# Side-chain changes in an antibody Fv modelled against a RelE/ParE family toxin

The target is a type II toxin-antitoxin system RelE/ParE family toxin from the Bacteroidota/Chlorobiota group.

Target sequence: MLKVYLSPLAEKKLSLLLEFIEQQWAKKERDEFLQKVLNAFKRVATHPESCPKSDTFPNLFKCVVSKQTSFFYRFNSEELEIITVFDNRQDPHKIDSDIKKYFSQ

Starting Fv, numbered sequentially along each chain: VH: QVQLVQSGAEVKKPGASVKLSCKASGFTSTRFSISWVRQAPGQGLEWMGEIDPKFGTTNYAQKFQGRVTITADTSTSTAYMELSSLRSEDTAVYYCARIPWLPLDFSGSSSEDDFDSWGQGTLVTVSS VL: DIQMTQSPSSLSASVGDKVTITCHASQGVSLFLAWYQQKPGKAPKPLIYAAQFLQSGVPSRFSGGGSGADYTLTISSLQPEDFATYYCQQRRSGSRTFGQGTKVEIK

In silico complex, binder last:
């Protein structure tokens, strides 16, 4: 099982999603959503090649948590990094822009 | 061992600026931020802001927005915090801290690089 | 900014006592909560990250719990070295605010 790190971008995006769900629904639904996301992180930590590779970004994998939520990650032999978490209905250009900005050196 | 060594104590007049340094060593991971936290005499901890040196991104507490500037020099492994327009209420001990990106340790395994590390603190005194 | 309120502000306890400190956030902080111990004249010592995970070298008598906006730090059997001030900190995106602190004193 790989060690999992939540990137600053993923932390920010997850926080925004949690706030959104609590506002639209309730704190129970927010907590249930968080648990689904954490379970998905644990699954990829155990089986890091279980999700498809990204079409757009080399060396990234895309995992679907639910109909509404996905995340991108990358890994090596020791660690797994969660790059971002997003709503599947969000503008793909915005998601790609966030990732490109994250990887600009 | 992760070590953060801060610059020495400063005495400043109201209206001046101060720039503090924080040299970090003893780690290999680039997955961290450097935070600045102050504590006035007899008071609690107050977060001022942070920088992620890998990306150069900063976040500042609303209270300090416009007065604080946090920078990092990756070639020297040193972070800086500059606070301008000093007042007497800015008298405090200023800490830097290396905060790893949030580790989700599902396996129960942790390394030294996964822990918060704090500098020794720098006293800044603002007096007339 | 998310406001963090600790309770109690101070407490007196004896060695061997169970101590519980609570932290209430003005908004849900979920996973993004940390606890620190501080002794006079020293830098804060990290205790708990991500609400429940112990930092390196932290004794197992310390534990963290809670969810959403309400969190606890528990010391199961207070030791002489545990008399200190304790702070929670939210680490949710944006500002990283601290609670006002809880001073644990010897009775």
């Amino acid at each position: 099982m790989l060690k999992v790190y939540l990137s600053p971008l993923a932390e920010k995006k997850l926080s925004l999603l949690l706030e959104f769900i609590e506002q639209q629904w309730a704190k129970k639904e927010r907590d249930e959503f968080l648990q689904k996301v954490l379970n998905a992180f644990k699954r990829v930590a155990t089986h890091p090649e279980s999700c498809p590779k990204s079409d757009t970004f080399p060396n990234l994998f895309k995992c679907v948590v639910s109909k509404q939520t996905s995340f991108f990650y990358r890994f090596n032999s020791e660690e797994l990094e969660i790059i971002t978490v997003f709503d599947n209905r969000q503008d793909p250009h915005k998601i790609d822009s966030d990732i490109k900005k994250y990887f600009s050196q | 061992q992760v070590q953060l060594v801060q610059s020495g104590a400063e005495v400043k007049k109201p209206g001046a600026s101060v720039k503090l340094s924080c040299k970090a060593s003893g780690f290999t991971s680039t997955r961290f931020s450097i935070s600045w936290v102050r504590q006035a005499p007899g008071q609690g901890l107050e977060w001022m802001g942070e920088i992620d040196p890998k990306f150069g991104t900063t976040n500042y507490a609303q209270k300090f927005q416009g007065r604080v500037t946090i920078t990092a020099d990756t070639s020297t492994s040193t972070a800086y915090m500059e606070l301008s327009s000093l007042r007497s209420e800015d008298t405090a001990v200023y800490y830097c801290a290396r905060i790893p990106w949030l580790p989700l340790d599902f396996s129960g395994s942790s390394s030294e690089d996964d822990f918060d590390s704090w500098g020794q603190g720098t006293l800044v005194t603002v007096s007339s | 900014d998310i406001q963090m309120t600790q309770s109690p502000s101070s407490l007196s306890a004896s060695v061997g006592d169970k101590v519980t400190i609570t932290c209430h956030a003005s908004q849900g902080v979920s996973l993004f909560l940390a606890w620190y111990q501080q002794k006079p004249g020293k830098a804060p010592k990290p205790l708990i990250y991500a609400a429940q995970f112990l930092q390196s070298g932290v004794p197992s008598r310390f534990s963290g719990g809670g969810s959403g906006a309400d969190y606890t730090l528990t010391i199961s059997s207070l030791q002489p070295e545990d008399f200190a001030t304790y702070y929670c900190q939210q680490r949710r995106s944006g500002s990283r605010t601290f609670g006002q602190g809880t001073k644990v004193e010897i009775k």

All structures described here are computed models, and the binding outcomes drawn from them are predictions rather than measurements.

## Round 1: heavy Leu104Ile

Heavy Leu104, in CDR-H3, forms a backbone hydrogen bond with target Val4 and rests against Val4 and Phe41. With isoleucine, predicted affinity is essentially unchanged, and the parent sequence is kept. The hydrogen bond survives, while the side chain trades Val4 for target Leu38. This hydrophobic patch appears to accept either isomer.

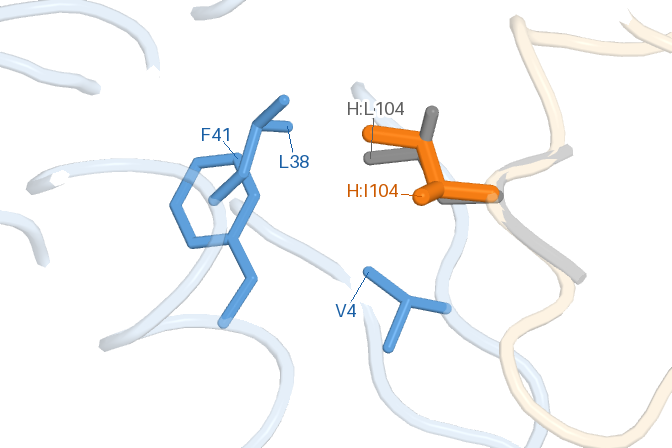
Heavy Leu104Ile beside target Val4, Leu38 and Phe41, with the old side chain gray, the new one orange and target residues blue. The close-ups each come from a single predicted structure, whose polar contacts are dashed; a bond that most other predictions lack is treated as absent in the text.

## Round 2: heavy Arg31Tyr/light Ser30Thr

Heavy Arg31, in CDR-H1, lies against target Tyr5 and forms salt bridges with Glu79 and Glu81. Light Ser30, in CDR-L1, only grazes target Leu18, Arg30 and Leu34. The pair underperforms in silico and is dropped. No reliable pose emerges. Losing the charge that complements the glutamates is a plausible cause, although the threonine may contribute.

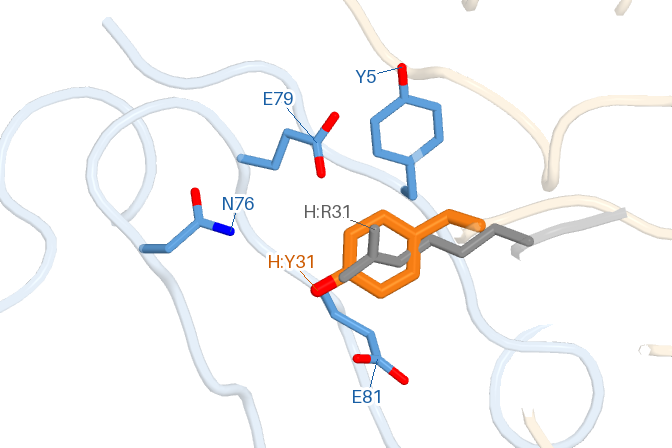
Heavy Arg31Tyr with target Tyr5, Asn76, Glu79 and Glu81.

## Round 3: heavy Leu102Arg

Heavy Leu102 meets target Leu6 through both a backbone hydrogen bond and side-chain packing. Arginine is strongly disfavored by the calculation and is discarded. The complex cannot be modelled with confidence, perhaps because burying a charge against leucine disrupts the pairing of CDR-H3 with the target's N-terminal strand.

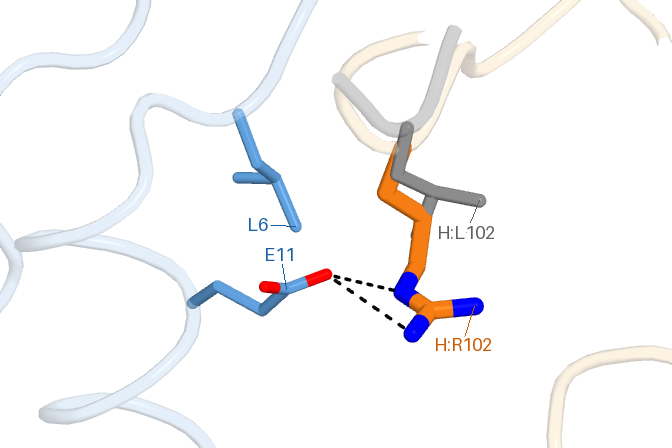
Heavy Leu102Arg with target Leu6 and Glu11.

## Round 4: light Arg92Ile

Light Arg92, in CDR-L3, forms a salt bridge with Glu19 on a target helix. Predicted affinity rises with isoleucine, and the change enters the parent sequence. The new side chain sits against target Ser15, while heavy Phe55 reaches target Phe103 and heavy Trp101 leaves target Tyr102. An exposed salt bridge often contributes little, so compact packing against the helix may be worth more.

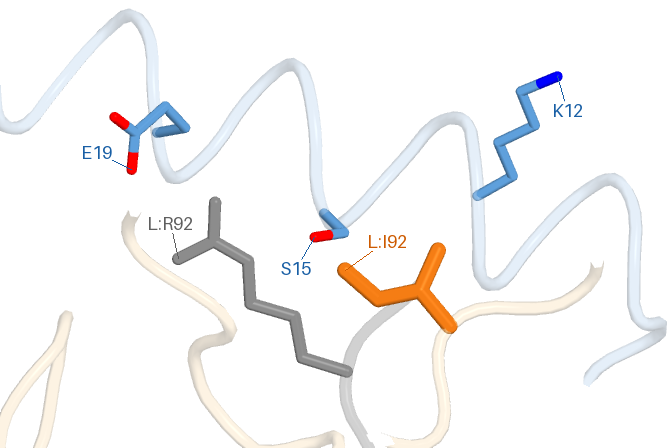
Light Arg92Ile with target Lys12, Ser15 and Glu19.

## Round 5: heavy Trp101Leu/light Ser93Lys

Heavy Trp101 covers target Ser7, Pro8, Glu81 and Phe103, and light Ser93 also touches Pro8. The modelled interface deteriorates sharply, so neither change is retained. In a shifted pose, heavy Leu101 contacts target Glu11 and Ser15, and light Lys93 pairs with target Glu19. Heavy Leu102, however, loses its hydrogen bond and packing with target Leu6. The new contacts probably cannot make up for this disturbance, which could stem from either change.

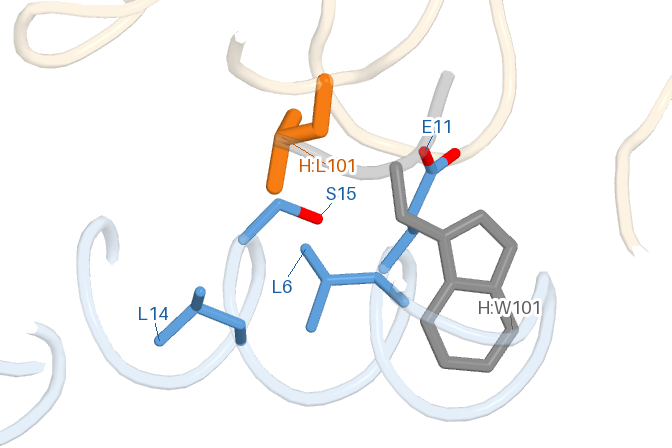
Heavy Trp101Leu with target Leu6, Glu11, Leu14 and Ser15, the old binder superimposed on the new pose.

## Round 6: heavy Trp101Tyr/light Phe32Lys

Heavy Trp101 spans the surface around target Pro8, while light Phe32 lies against target Leu6, Glu11 and Ser15. Predicted affinity is lower for this pair, and the parent sequence stands. The pose moves: heavy Tyr101 settles against target Tyr5, light Lys32 only brushes target Glu11 and Ser15, and heavy Leu102 again releases target Leu6. Reduced aromatic coverage at either position could be responsible.

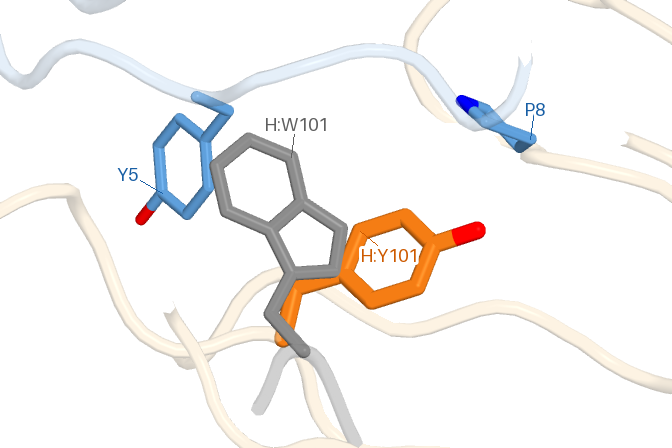
Heavy Trp101Tyr with target Tyr5 and Pro8, the old binder superimposed on the new pose.

## Round 7: light Phe32Arg/Arg91His

Light Phe32 contacts target Leu6, Glu11 and Ser15, whereas light Arg91 makes only marginal contact with Glu11. The variant underperforms badly in silico and is set aside. Without a dependable pose, the cause is uncertain. Both charged replacements of light Phe32 accompany losses, suggesting a need for nonpolar contact with target Leu6, but neither is tested alone.

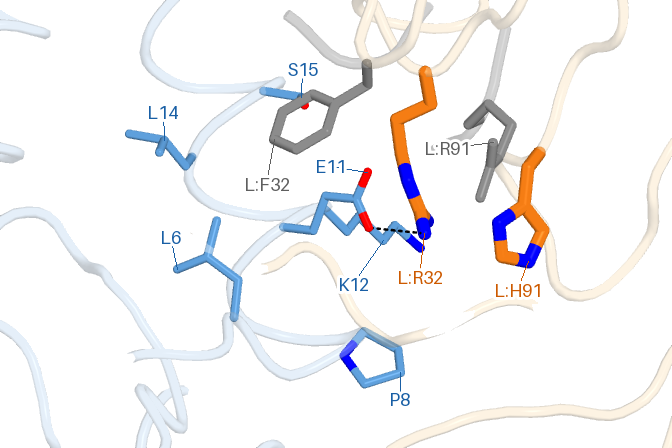
Light Phe32Arg/Arg91His with target Leu6, Pro8, Glu11, Lys12, Leu14 and Ser15.

## Round 8: heavy Leu102Phe/Pro103Arg

Heavy Leu102 is hydrogen-bonded to target Leu6 and packed against it, and heavy Pro103 rests on target Tyr5. Together the changes are favored by the calculation, and both are carried forward. The new residues keep the same partners in a shifted pose, where heavy Asp105 meets target Lys3 and heavy Phe55 moves onto target Pro8. Phenylalanine may cover the leucine more fully, and arginine can lie along a tyrosine ring, but their contributions cannot be separated.

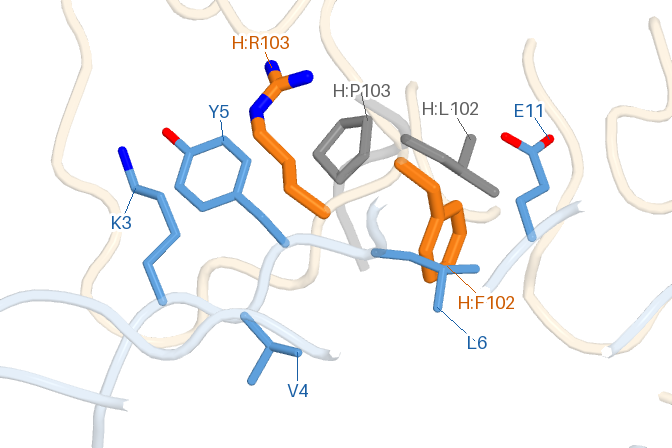
Heavy Leu102Phe/Pro103Arg with target Lys3, Val4, Tyr5, Leu6 and Glu11.

## Round 9: heavy Lys54Ala

Heavy Lys54, in CDR-H2, makes only glancing contact with target Gln105. With alanine, predicted affinity falls, and the lysine stays. The local contact remains faint and does not explain the result. The effect may be indirect, since the pose shifts, heavy Phe55 leaves target Pro8, and heavy Asp105 loses its salt bridge with target Lys3.

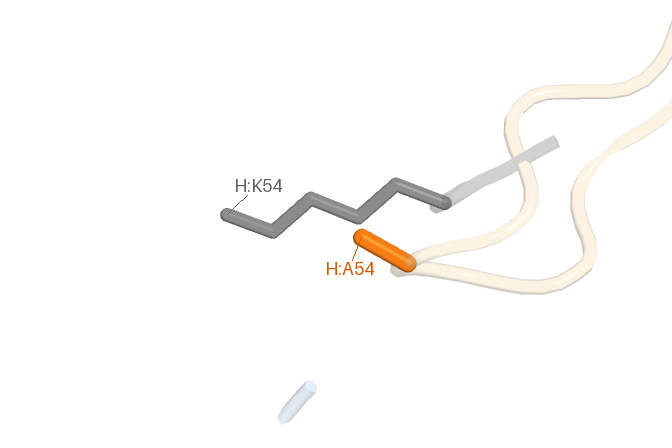
Heavy Lys54Ala, with no target residue near enough to be drawn.

## Round 10: light Gly94Ile

Light Gly94, in CDR-L3, sits at the edge of contact with target Ser15. The modelled interface improves with isoleucine, which joins the parent sequence. Its side chain only skims target Lys12, Ser15, Leu16 and Glu19. Elsewhere, hydrogen bonds form from heavy Asn59 to target Lys12 and from light Gln27 to target Arg30, and light Arg91 gains a salt bridge with target Glu11. Replacing a flexible glycine may steady the loop and help position surrounding residues.

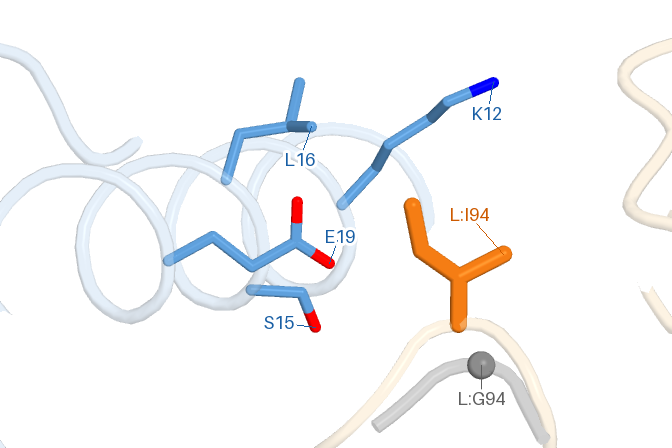
Light Gly94Ile with target Lys12, Ser15, Leu16 and Glu19.

## Round 11: heavy Phe55Tyr/Phe106Ile

Heavy Phe55 lies against target Pro8, Tyr102 and Gln105, and heavy Phe106 against target Met1. Predicted affinity is much lower, and the pair is rejected. Heavy Tyr55 keeps target Pro8 and Tyr102, and heavy Ile106 still reaches target Met1. Heavy Phe102 loses its packing with target Leu6, and heavy Asn59 its hydrogen bond to target Lys12. The damage seems distributed and cannot be assigned to one change.

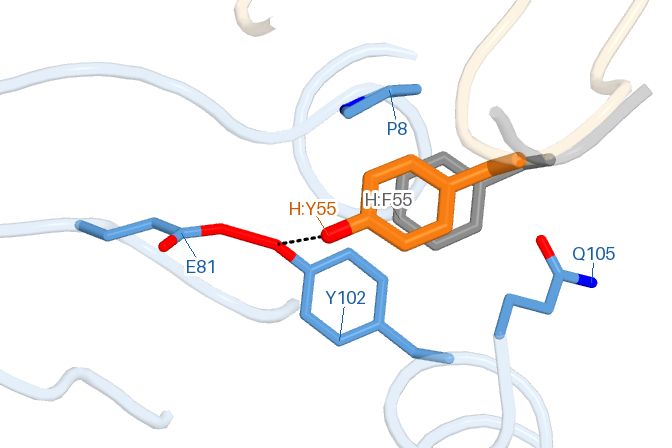
Heavy Phe55Tyr with target Pro8, Glu81, Tyr102 and Gln105.

## Round 12: heavy Trp101Pro

In the current parent sequence, heavy Trp101 contacts target Tyr5, Ser7, Pro8 and Glu81. Proline causes a steep fall in predicted affinity and is not adopted. It scarcely reaches target Tyr5 and Leu6, and heavy Arg31 loses target Tyr5 and its salt bridge with Glu79. Consistent with the leucine and tyrosine variants, the site appears to need the broad indole ring, although proline may also distort the loop.

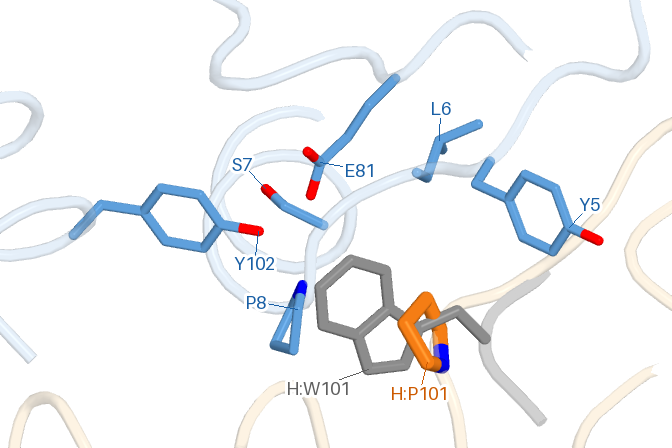
Heavy Trp101Pro with target Tyr5, Leu6, Ser7, Pro8, Glu81 and Tyr102.

## Round 13: heavy Phe55Tyr/Phe102Ile

Heavy Phe55 touches target Pro8, Tyr102 and Gln105, while heavy Phe102 pairs with target Leu6. The calculation heavily disfavors this combination, leaving the parent sequence in place. Heavy Ile102 preserves the Leu6 interactions and adds target Glu11, but heavy Tyr55 loses target Pro8, and light Leu31 loses target Leu38. Both variants containing this tyrosine fare poorly, so its hydroxyl may fit badly, though no round isolates it.

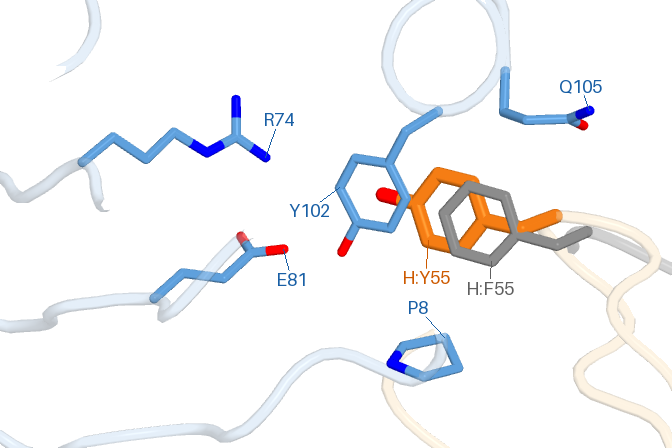
Heavy Phe55Tyr with target Pro8, Arg74, Glu81, Tyr102 and Gln105.

## Round 14: heavy Asp114Glu/light Ile94Leu

Heavy Asp114 forms a salt bridge with target Lys3 and a hydrogen bond with Tyr5. Light Ile94 loosely borders the target helix from Lys12 to Glu19. Predicted affinity holds about level, and the parent sequence is retained. Heavy Glu114 keeps only the salt bridge, light Leu94 fits more closely against target Lys12 and Ser15, and heavy Asn59 loses its hydrogen bond. Small gains and losses may cancel.

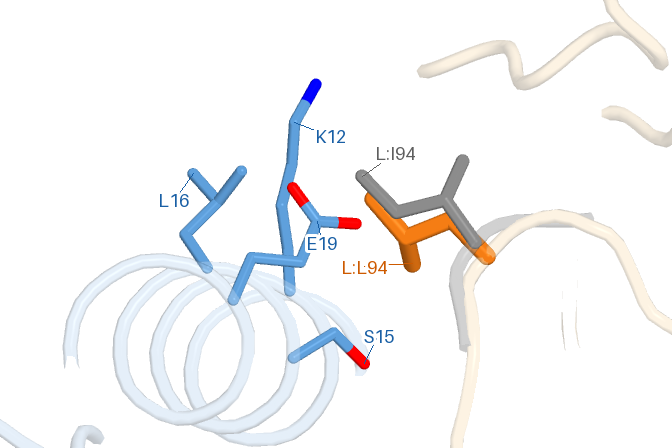
Light Ile94Leu with target Lys12, Ser15, Leu16 and Glu19.

## Round 15: light Arg96Ser

Light Arg96, in CDR-L3, forms a salt bridge with target Glu11. With serine, the modelled interface deteriorates markedly, so arginine remains. Serine makes no persistent target contact, and heavy Asp52, Asn59 and Trp101 lose contact with target Pro8, Lys12 and Tyr5, respectively. This salt bridge, unlike that of light Arg92, probably anchors the surrounding interface.

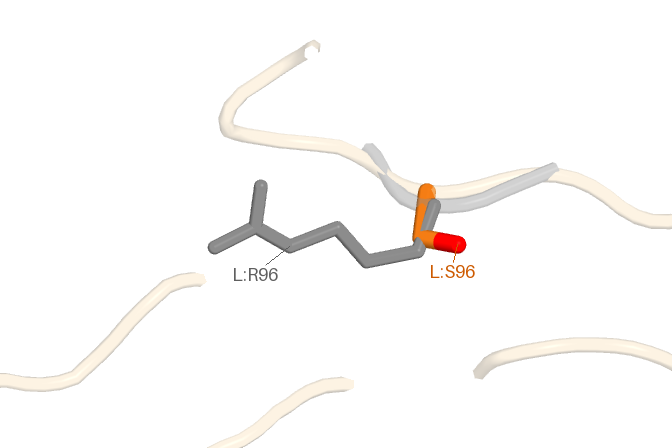
Light Arg96Ser, with the old binder superimposed on the new pose and no target residue near enough to be drawn.

## The resulting design

The best design, from round 10, combines heavy Leu102Phe/Pro103Arg with light Arg92Ile/Gly94Ile. It far outperforms the starting Fv in silico, and its interface is modelled with confidence.

Final sequence: VH: QVQLVQSGAEVKKPGASVKLSCKASGFTSTRFSISWVRQAPGQGLEWMGEIDPKFGTTNYAQKFQGRVTITADTSTSTAYMELSSLRSEDTAVYYCARIPWFRLDFSGSSSEDDFDSWGQGTLVTVSS VL: DIQMTQSPSSLSASVGDKVTITCHASQGVSLFLAWYQQKPGKAPKPLIYAAQFLQSGVPSRFSGGGSGADYTLTISSLQPEDFATYYCQQRISISRTFGQGTKVEIK

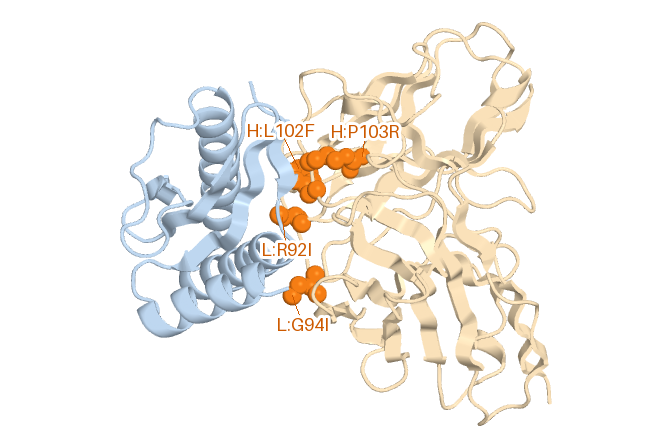
The whole final complex, with the target pale blue, the binder pale orange and side chains that differ from the start as orange spheres.

## What the predictions favor

The predictions favor a CDR-H3 whose backbone pairs with target Val4 and Leu6. Heavy position 102 suits a hydrophobic residue, with phenylalanine best when accompanied by heavy Arg103, and position 104 accepts leucine or isoleucine. Heavy Trp101 supplies a broad aromatic face around target Pro8. Heavy Phe55 and light Phe32 are also best retained, although that evidence comes from paired changes.

Charge is favored at specific sites: light Arg96, supported by Arg91, against target Glu11; heavy Arg31 against target Glu79 and Glu81; and acidic residues at heavy 105 and 114 against target Lys3. Along the helix bearing target Ser15, the models prefer aliphatic side chains at light 92 and 94, with Ile92 reaching target Leu14, Leu18 and Leu34 in the final complex.

The calculations argue against placing charge beside target Leu6, shrinking heavy Trp101, removing light Arg96 and, more tentatively, introducing tyrosine at heavy 55. They also disfavor trimming heavy Lys54 to alanine, even though it makes little direct contact with the target.